A phenylalanine on a beta strand, with other aromatic rings gathered around it, marks this binding site on the PRC barrel domain of ribosome maturation factor RimM from Borreliella afzelii. The binder is a 124-residue nanobody, and both chains are numbered sequentially, with no antibody numbering scheme.

Target sequence: EGEYYLGKLIGYTIVNDNRKLGEVVAFFEYLNNVFLEVKVGIKFFFIPFLSIYIGNIDAREKTIELKVLDLL

Starting nanobody: QVQLVESGGGLVQAGGSLRLSCAASGFTFSLSIMGWYRQAPGKQRELVAAIYLFERTNYGDSVKGRFTISRGNAKNTVYLQMNSLSVEDTAVYYCARARALLRDSRDEEDYAYWGQGTQVTVSS

Backbone model:
């Protein structure tokens, strides 16, 4: 999937169990992997764009489900 | 489950070199933040080196220029090359993995998984 498609995810809210955790501020491709850069408070995290971490992506609500809380 | 096993420690004379290895399993190694910490007797554990995503690294001030952290993704192993060793480098060296993929964390509290440690002893 190209970098262009991933750009639409900038600004999406990372959620778990309907709780807002953070906001996608960028994405990166490295070693054939895609990472979302997420701001949580004053800290920045990378979340690999993989199904073991990423659940439902809701384009209407502009949310991305995070399956594993202890990543943040 | 995350497992980290250090090796390569031992006795070395001042001015010498050692290469530590940390074999990792139970996670996607290439997508991890790994670090080396050390603890000398009677001292607090301190950062030696960290390797982040995108080939970024960071070093403790006392080892900068002498130590090099690297990773071999094909072998799921992180390395610490230690050159120009002195008696002040004597410590137990620990391999650690951060819980999260923080962009630039240096805080020990962000490292959730730790190996058992390997002793490095530098004699004069």
């Amino acid at each position: 999937e190209g970098e262009y498609y991933l750009g639409k995810l900038i600004g999406y809210t990372i959620v778990n169990d309907n709780r807002k955790l953070g906001e996608v501020v960028a994405f990166f491709e490295y070693l054939n992997n895609v990472f979302l850069e997420v701001k949580v408070g004053i800290k920045f995290f990378f979340i690999p764009f993989l199904s073991i971490y990423i659940g439902n992506i809701d384009a209407r609500e502009k949310t991305i489900e995070l399956k594993v809380l202890d990543l943040l | 489950q995350v497992q980290l096993v250090e090796s390569g420690g031992g006795l070395v004379q001042a001015g010498g070199s050692l290469r530590l290895s940390c074999a990792a399993s139970g996670f996607t190694f290439s997508l991890s933040i790994m670090g080396w910490y050390r603890q000398a007797p009677g001292k607090q554990r301190e950062l030696v080196a960290a390797i982040y995503l995108f080939e970024r690294t960071n070093y403790g001030d006392s080892v900068k220029g002498r130590f090099t952290i690297s990773r071999g993704n094909a072998k799921n192993t992180v390395y610490l090359q230690m050159n120009s060793l002195s008696v002040e480098d004597t410590a137990v060296y620990y391999c650690a993995r951060a819980r999260a993929l923080l962009r630039d964390s240096r805080d020990e509290e962000d490292y959730a998984y730790w190996g058992q440690g390997t002793q490095v002893t530098v004699s004069s």

That phenylalanine is the target's F46. The nanobody's L53 and F54, in CDR2, lie against it, as do L101 and R103 in CDR3. The backbones of L101 and R103 hydrogen bond to those of target F46 and F44, while binder R103 and D110 form salt bridges with target E37 and K43, respectively. In CDR1, L31 rests on target F35 and P48.

Each step applies several mutations to the best design so far, the baseline. All structures and outcomes here come from computation, with no laboratory measurement behind them.

Step 1 is F54G+A100G+E109R, a variant predicted to associate with the target about as readily as the baseline. In CDR2, F54 covers target F28, Y30, F35 and F46, whereas glycine only grazes F28 and Y30. In CDR3, G100 gives up alanine's packing on target F45, L71 and L72, and position 109 has no lasting contact either way. Binder L53 picks up target F28 and Y30, which may compensate for the missing ring. A tie leaves the baseline unchanged.

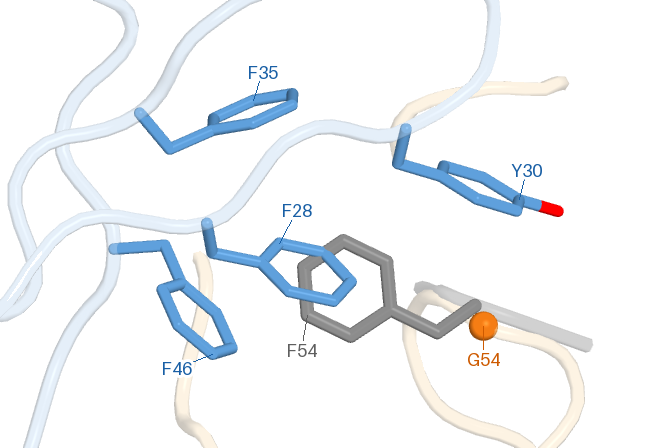
F54G beside target F28, Y30, F35 and F46, with the old side chain gray, the new one orange and target residues blue. The close-ups each come from a single predicted structure, whose polar contacts are dashed; the text goes by what most predictions agree on, which may be fewer bonds.

With L31I+F54P+E55D in step 2, predicted affinity is roughly maintained. Binder I31 keeps target F35 but loses P48, and P54 holds only target F28 and Y30. Meanwhile the shorter acid, D55 in CDR2, hydrogen bonds to target Y30, and binder L53 also settles on that ring. The gains plausibly balance the losses.

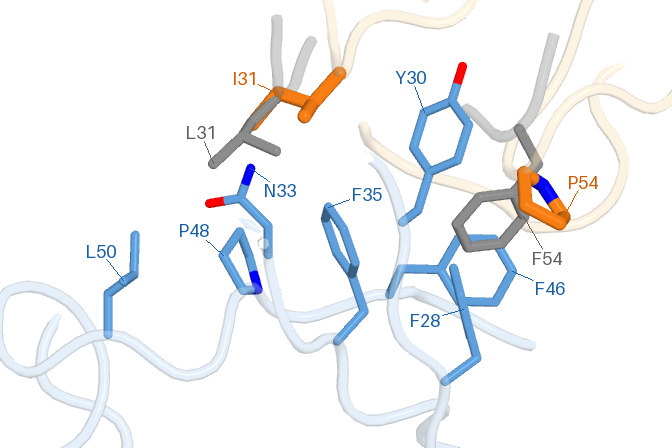
F54P and L31I among target F28, Y30, F35, F46 and P48.

Step 3, F54W+R99I+R103L, is expected to bind more weakly than the baseline. The model cannot place this variant reliably, so only the old contacts offer clues. Leucine at 103 cannot replace arginine's salt bridge to target E37, a likely cost, though the bulkier ring at 54 or the lost charge at 99 in CDR3 could contribute.

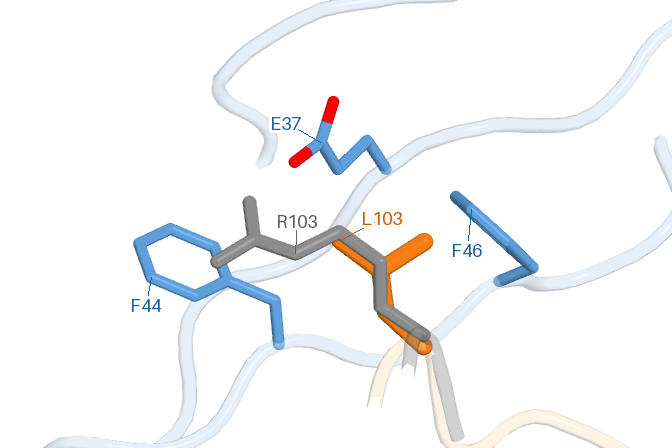
R103L with target E37, F44 and F46.

In step 4, L31S+E55V+R99N is computed to harm binding. No dependable binding geometry emerges. Small, polar serine is probably a poor substitute for leucine against target F35 and P48. Binder E55 and R99 only brush target Y30 and D70, but their mutations cannot be ruled out.

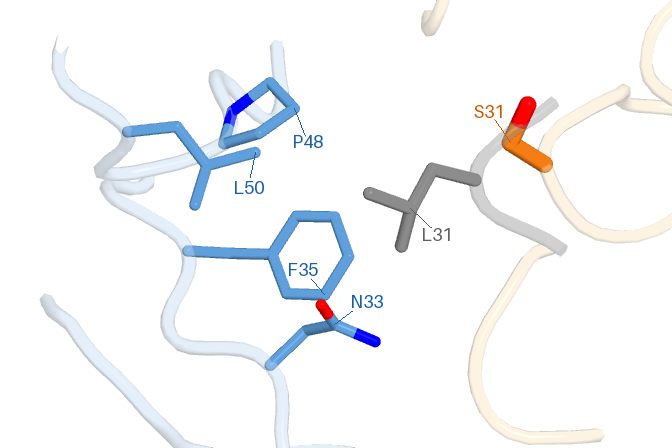
L31S near target N33, F35, P48 and L50.

Step 5 brings F54L+A100V+L102D, with little effect on affinity expected. L54 keeps target F28 and Y30 while releasing F35 and F46, and binder L53 again gains target Y30. V100 and D102 both still lie on target F45, though their other packing is gone. These positions seem to have some latitude, but the starting design remains the baseline.

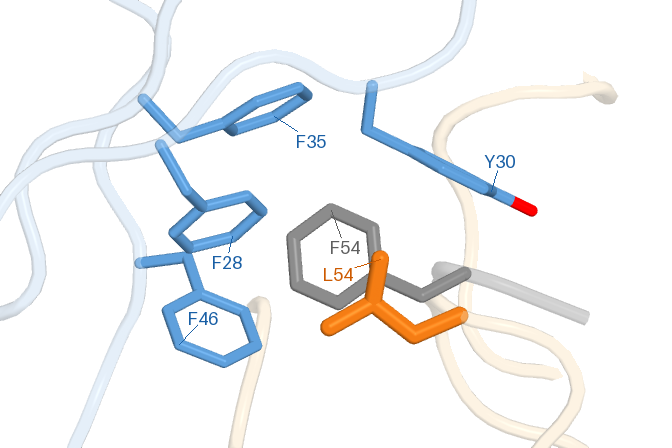
F54L with target F28, Y30, F35 and F46.

After L31V+F54N+R103M in step 6, binding is expected to decrease. The complex is too uncertain to read. Methionine resembles arginine's long stem but has no charge to offer target E37, while the mutations at 31 and 54 remove hydrophobic surface next to target F35. Either loss could matter.

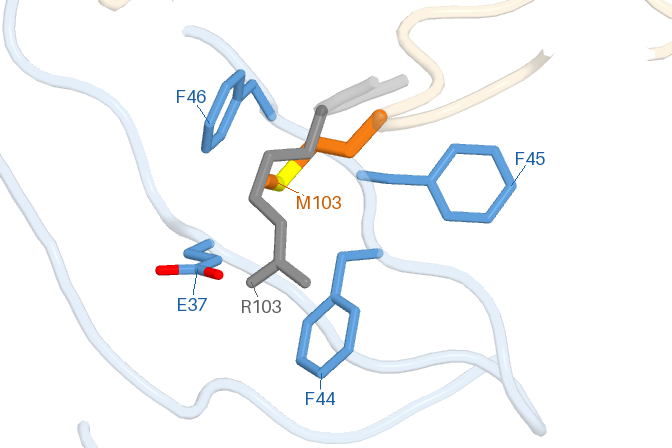
R103M alongside target E37, F44, F45 and F46.

Step 7 makes L31I+L101T+D110M, which is predicted to associate less readily than the baseline. Its position on the target is unresolved. Since L31I is tolerated in step 2, suspicion falls on CDR3: threonine offers target F46 and P48 less hydrophobic surface than leucine, and methionine cannot keep D110's salt bridge to target K43.

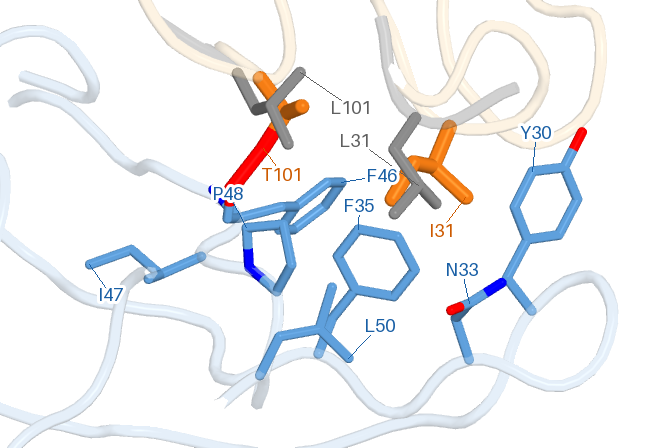
L101T and L31I near target F35, F46, I47 and P48.

Following R99H+L101V+R103Y in step 8, computed affinity drops. There is no trustworthy new interface to inspect. Valine may be too short to cover target F46 and P48, and tyrosine, however suitable it looks among aromatic rings, lacks the positive charge that pairs with target E37.

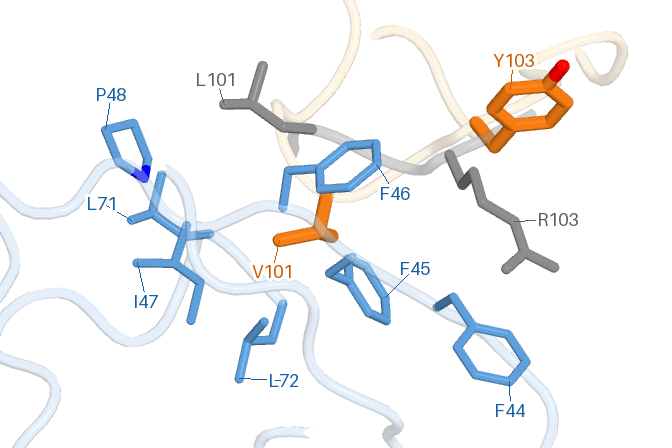
L101V and R103Y, laid onto the baseline's pose, with target F44, F45, F46 and P48.

The step 9 variant, L31I+L53I+L102G, is modelled as a weaker binder than the baseline. It finds no convincing placement. Isoleucine branches closer to the backbone than leucine, which may spoil the fit of position 53 against target F35 and F46. Glycine at 102 removes the side chain lying on target K43 and F45 and may also loosen CDR3.

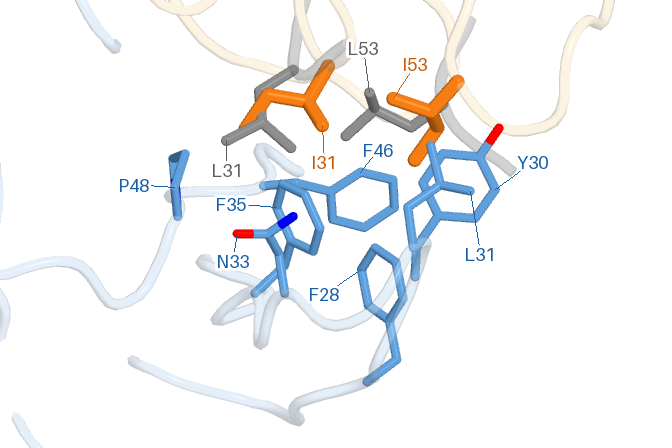
The binder's L31I and L53I facing target F28, Y30, F35, F46 and P48.

Step 10, L101F+L102G+R103F, is predicted to hurt binding. The model leaves the docking uncertain. Adding rings to an aromatic site does not guarantee a fit: these may crowd the backbone pairing with target F44 and F46, and they come with the loss of both the 102 side chain and the charge facing target E37.

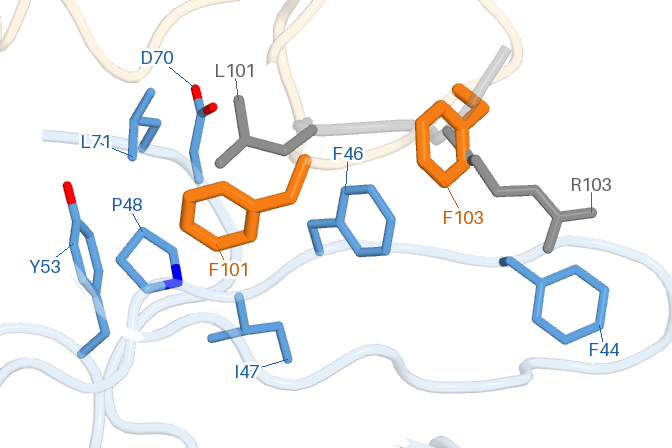
L101F and R103F beside target F44, F46, P48 and L71.

For L31I+A100D+L101V in step 11, the expected effect on affinity is detrimental. No clear bound arrangement results, even with R103 intact. Binder A100 sits against target F45, L71 and L72, an oily patch where burying aspartate would probably be costly, and valine again shortens the side chain at 101.

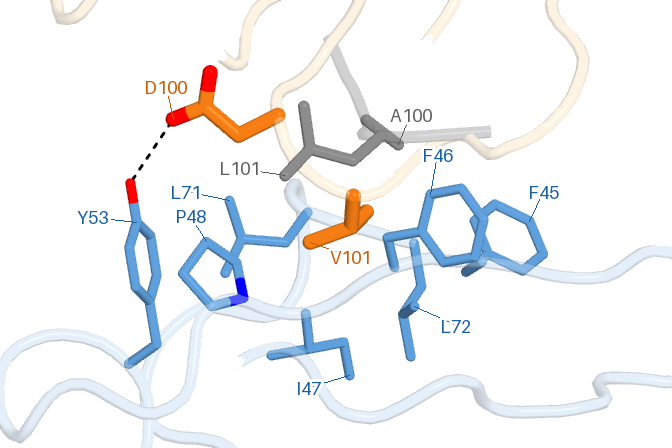
L101V and A100D with target F45, F46, P48, L71 and L72.

With F54I+L101A+R103L in step 12, binding is expected to fall below the baseline. New contacts cannot be assigned. Alanine strips away most of the side chain covering target F46 and P48, and leucine forfeits the salt bridge to target E37, so CDR3 plausibly loses both packing and charge pairing.

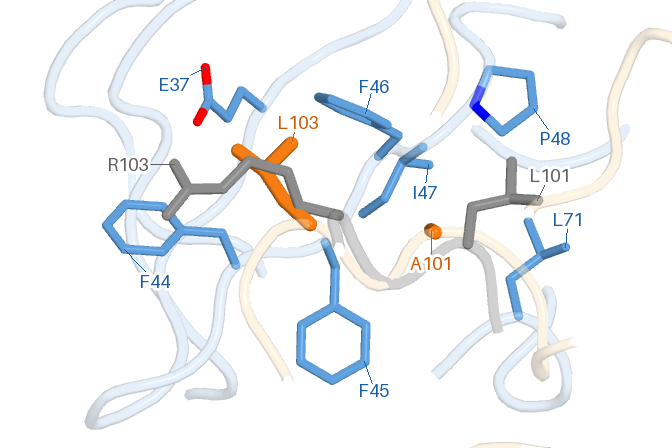
L101A and R103L near target E37, F44, F46 and P48.

Step 13, F54I+E55W+R103I, gives a variant predicted to associate less readily. Its placement is also doubtful. The CDR2 mutations reshape the surface facing target Y30, but the recurring feature is the loss of R103. Every variant lacking it has fared worse, although always with other mutations present.

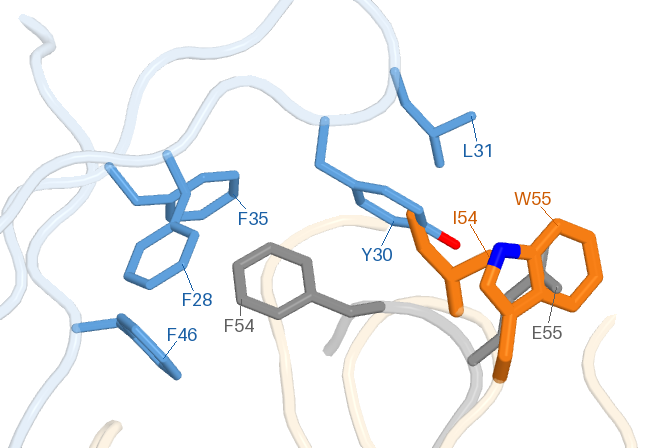
F54I and E55W, overlaid on the baseline's pose, with target F28, Y30, F35 and F46.

Following E55D+A100G+L102P in step 14, predicted affinity increases greatly. The mutated residues themselves explain little: D55 only skims target Y30, G100 trades alanine's packing for a light touch on target D70 and L71, and P102 keeps target F45 while leaving K43. Binder F54 also loses target F35.

The gain appears farther along CDR3, where D107 and E109 join D110 in salt bridges to target K43. Proline restricts the backbone and glycine permits unusual turns, so together they may reshape the loop and bring its acids to the lysine. No mutation can take the credit alone, and all three carry forward as the new baseline.

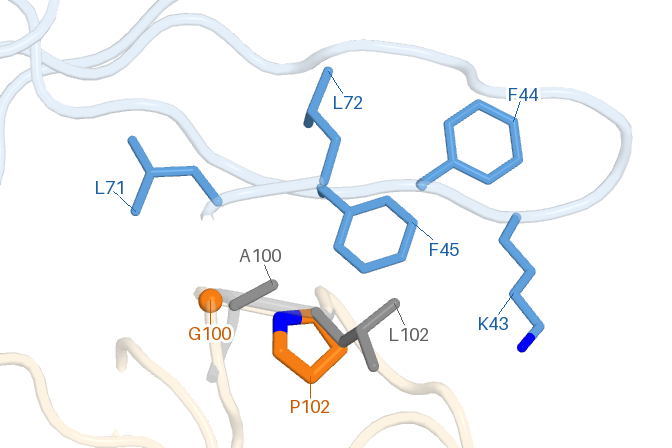
L102P and A100G beside target K43, F44, F45, L71 and L72.

Step 15, L31F+R99K+P102L, is expected to bind more weakly than this new baseline. Leucine at 102 returns to target K43, and the salt bridges from binder D107 and E109 disappear, supporting a role for proline in arranging the loop. However, F31 also loses leucine's hold on target Y30 and F35, and K99 only grazes target D70, where the baseline's arginine packs. New contacts, including those from binder F29 and L101 to target L71, apparently do not compensate.

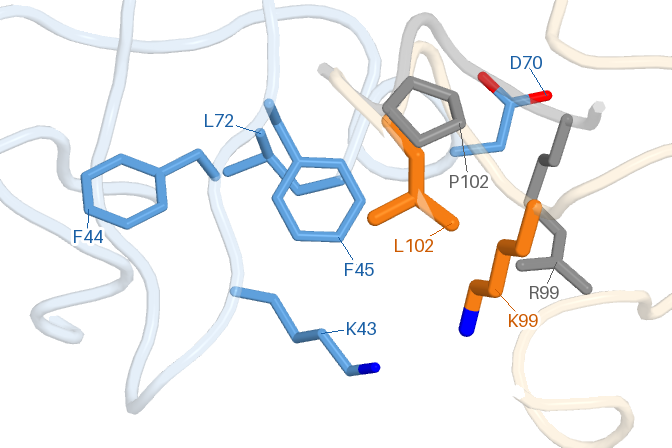
P102L and R99K with target K43, F45, D70 and L72.

In step 16, L31I+F54L+L101I is predicted to benefit binding. I101 preserves leucine's packing on target F35, F46 and P48 and its backbone bond to F46. I31 keeps target F35 but leaves Y30, while L54 gives up target F28, stays against Y30 and adds a hydrogen bond to it involving the backbone. That bond or a subtly better hydrophobic fit may help, though the contacts do not settle the cause. All three mutations enter the baseline.

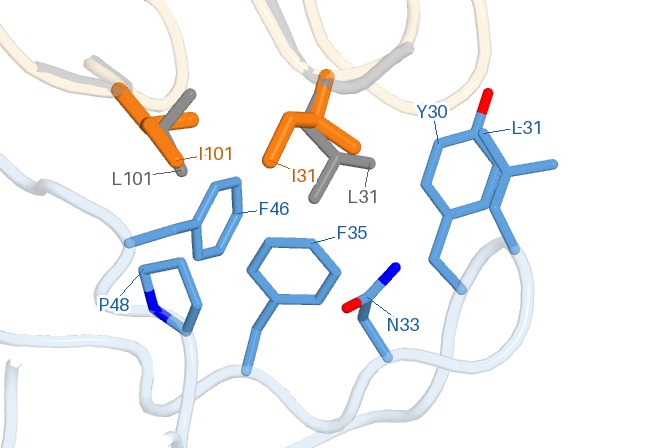
The binder's L101I and L31I near target Y30, F35, F46 and P48.

Step 17 is L53R+L54V+R103S, and its expected effect on affinity is severely detrimental. The model no longer finds a credible complex. Arginine at 53 puts a long, charged side chain where leucine nestles among target Y30, F35 and F46. Serine at 103 can reproduce neither the salt bridge to target E37 nor arginine's reach across F44 and F46. Both are plausible causes, and valine's share is unknown.

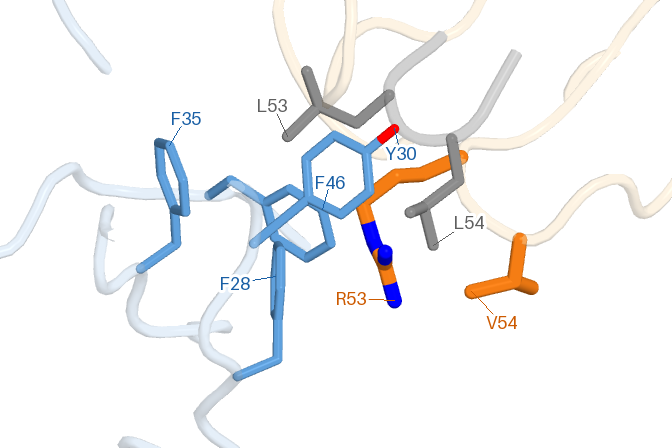
L53R and L54V facing target F28, Y30, F35 and F46.

With S30G+L53F+R99L in step 18, binding is expected to decrease sharply. Again the bound geometry is uncertain. Phenylalanine may be too large for the space L53 fills among the target's rings, and leucine at 99 removes a positive charge beside target D70. Binder S30, in CDR1, has only a glancing contact with the target's L31, though glycine could affect the loop's shape.

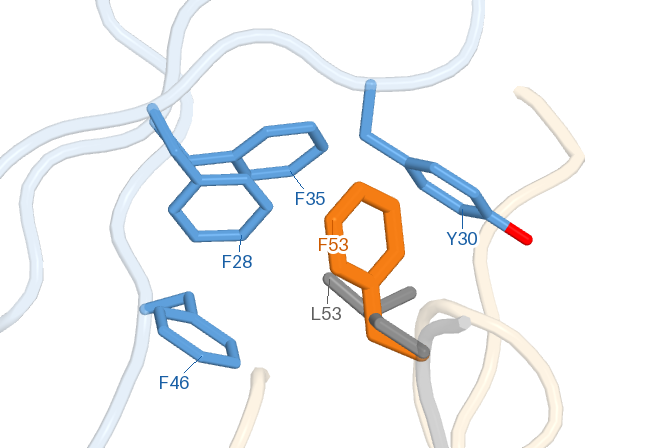
L53F, superimposed on the baseline's pose, with target F28, Y30, F35 and F46.

Step 19, L54F+E109R+A112P, is predicted to associate far less readily than the baseline. F54 reaches target F28, Y30 and F46 but loses the hydrogen bond to Y30. Reversing the charge at 109 breaks its salt bridge to target K43, and binder R99 and D107 lose their packing on target D70 and K43. E109R also appears in the tie at step 1, when there is no such bridge to break, so its cost may depend on the loop's arrangement. Position 112 has no stable target contact before or after, but proline there could distort CDR3.

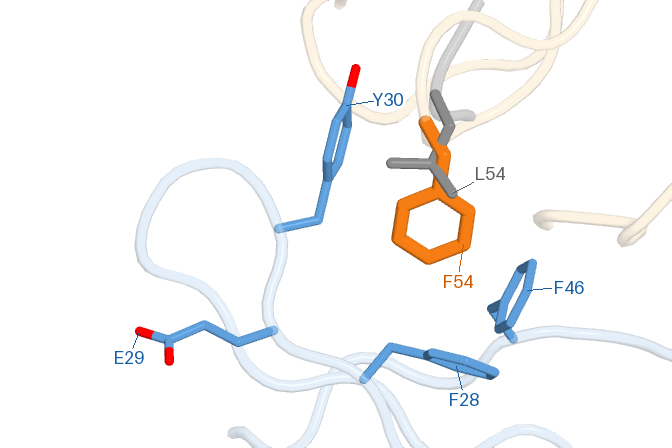
L54F beside target F28, E29, Y30 and F46.

The best design overall is the one from step 16, carrying L31I+F54L+E55D+A100G+L101I+L102P. It is predicted to bind far better than the starting nanobody, with moderate confidence in the modelled interface.

Final nanobody: QVQLVESGGGLVQAGGSLRLSCAASGFTFSISIMGWYRQAPGKQRELVAAIYLLDRTNYGDSVKGRFTISRGNAKNTVYLQMNSLSVEDTAVYYCARARGIPRDSRDEEDYAYWGQGTQVTVSS

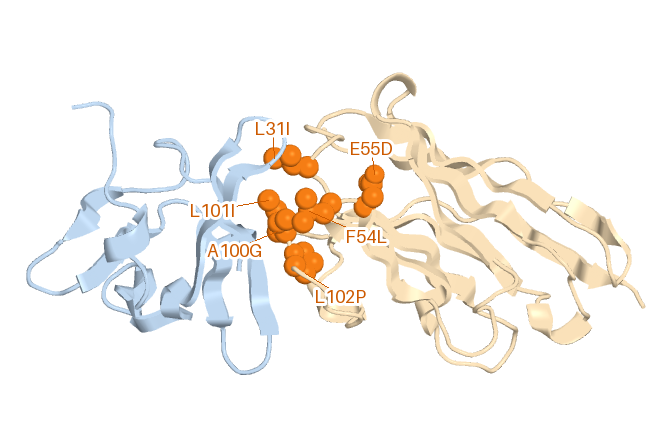
The whole final complex, with the target pale blue, the binder pale orange and side chains that differ from the start as orange spheres.

So what does this target want? On its aromatic face, the predictions favor medium-sized aliphatic side chains: binder I31 on target F35, L53 among target Y30, F35 and F46, L54 on target Y30, and I101 across target F35, F46 and P48. Position 54 needs no ring, and leucine also serves at 31 and 101.

Along the target's F44 to F46 strand, they favor backbone pairing from binder 101 and 103, with arginine at 103 reaching target E37. They also favor keeping R99 beside target D70, and a CDR3 with G100 and P102 in which the acidic D107, E109 and D110 gather around target K43.

Because the mutations come in groups, the warnings are inferences from patterns. The predictions disfavor replacing binder R103, R99 or L53, putting smaller, polar or aromatic residues at 31 or 101, and placing aspartate at 100 or glycine at 102. Once binder position 109 pairs with target K43, they favor keeping it acidic.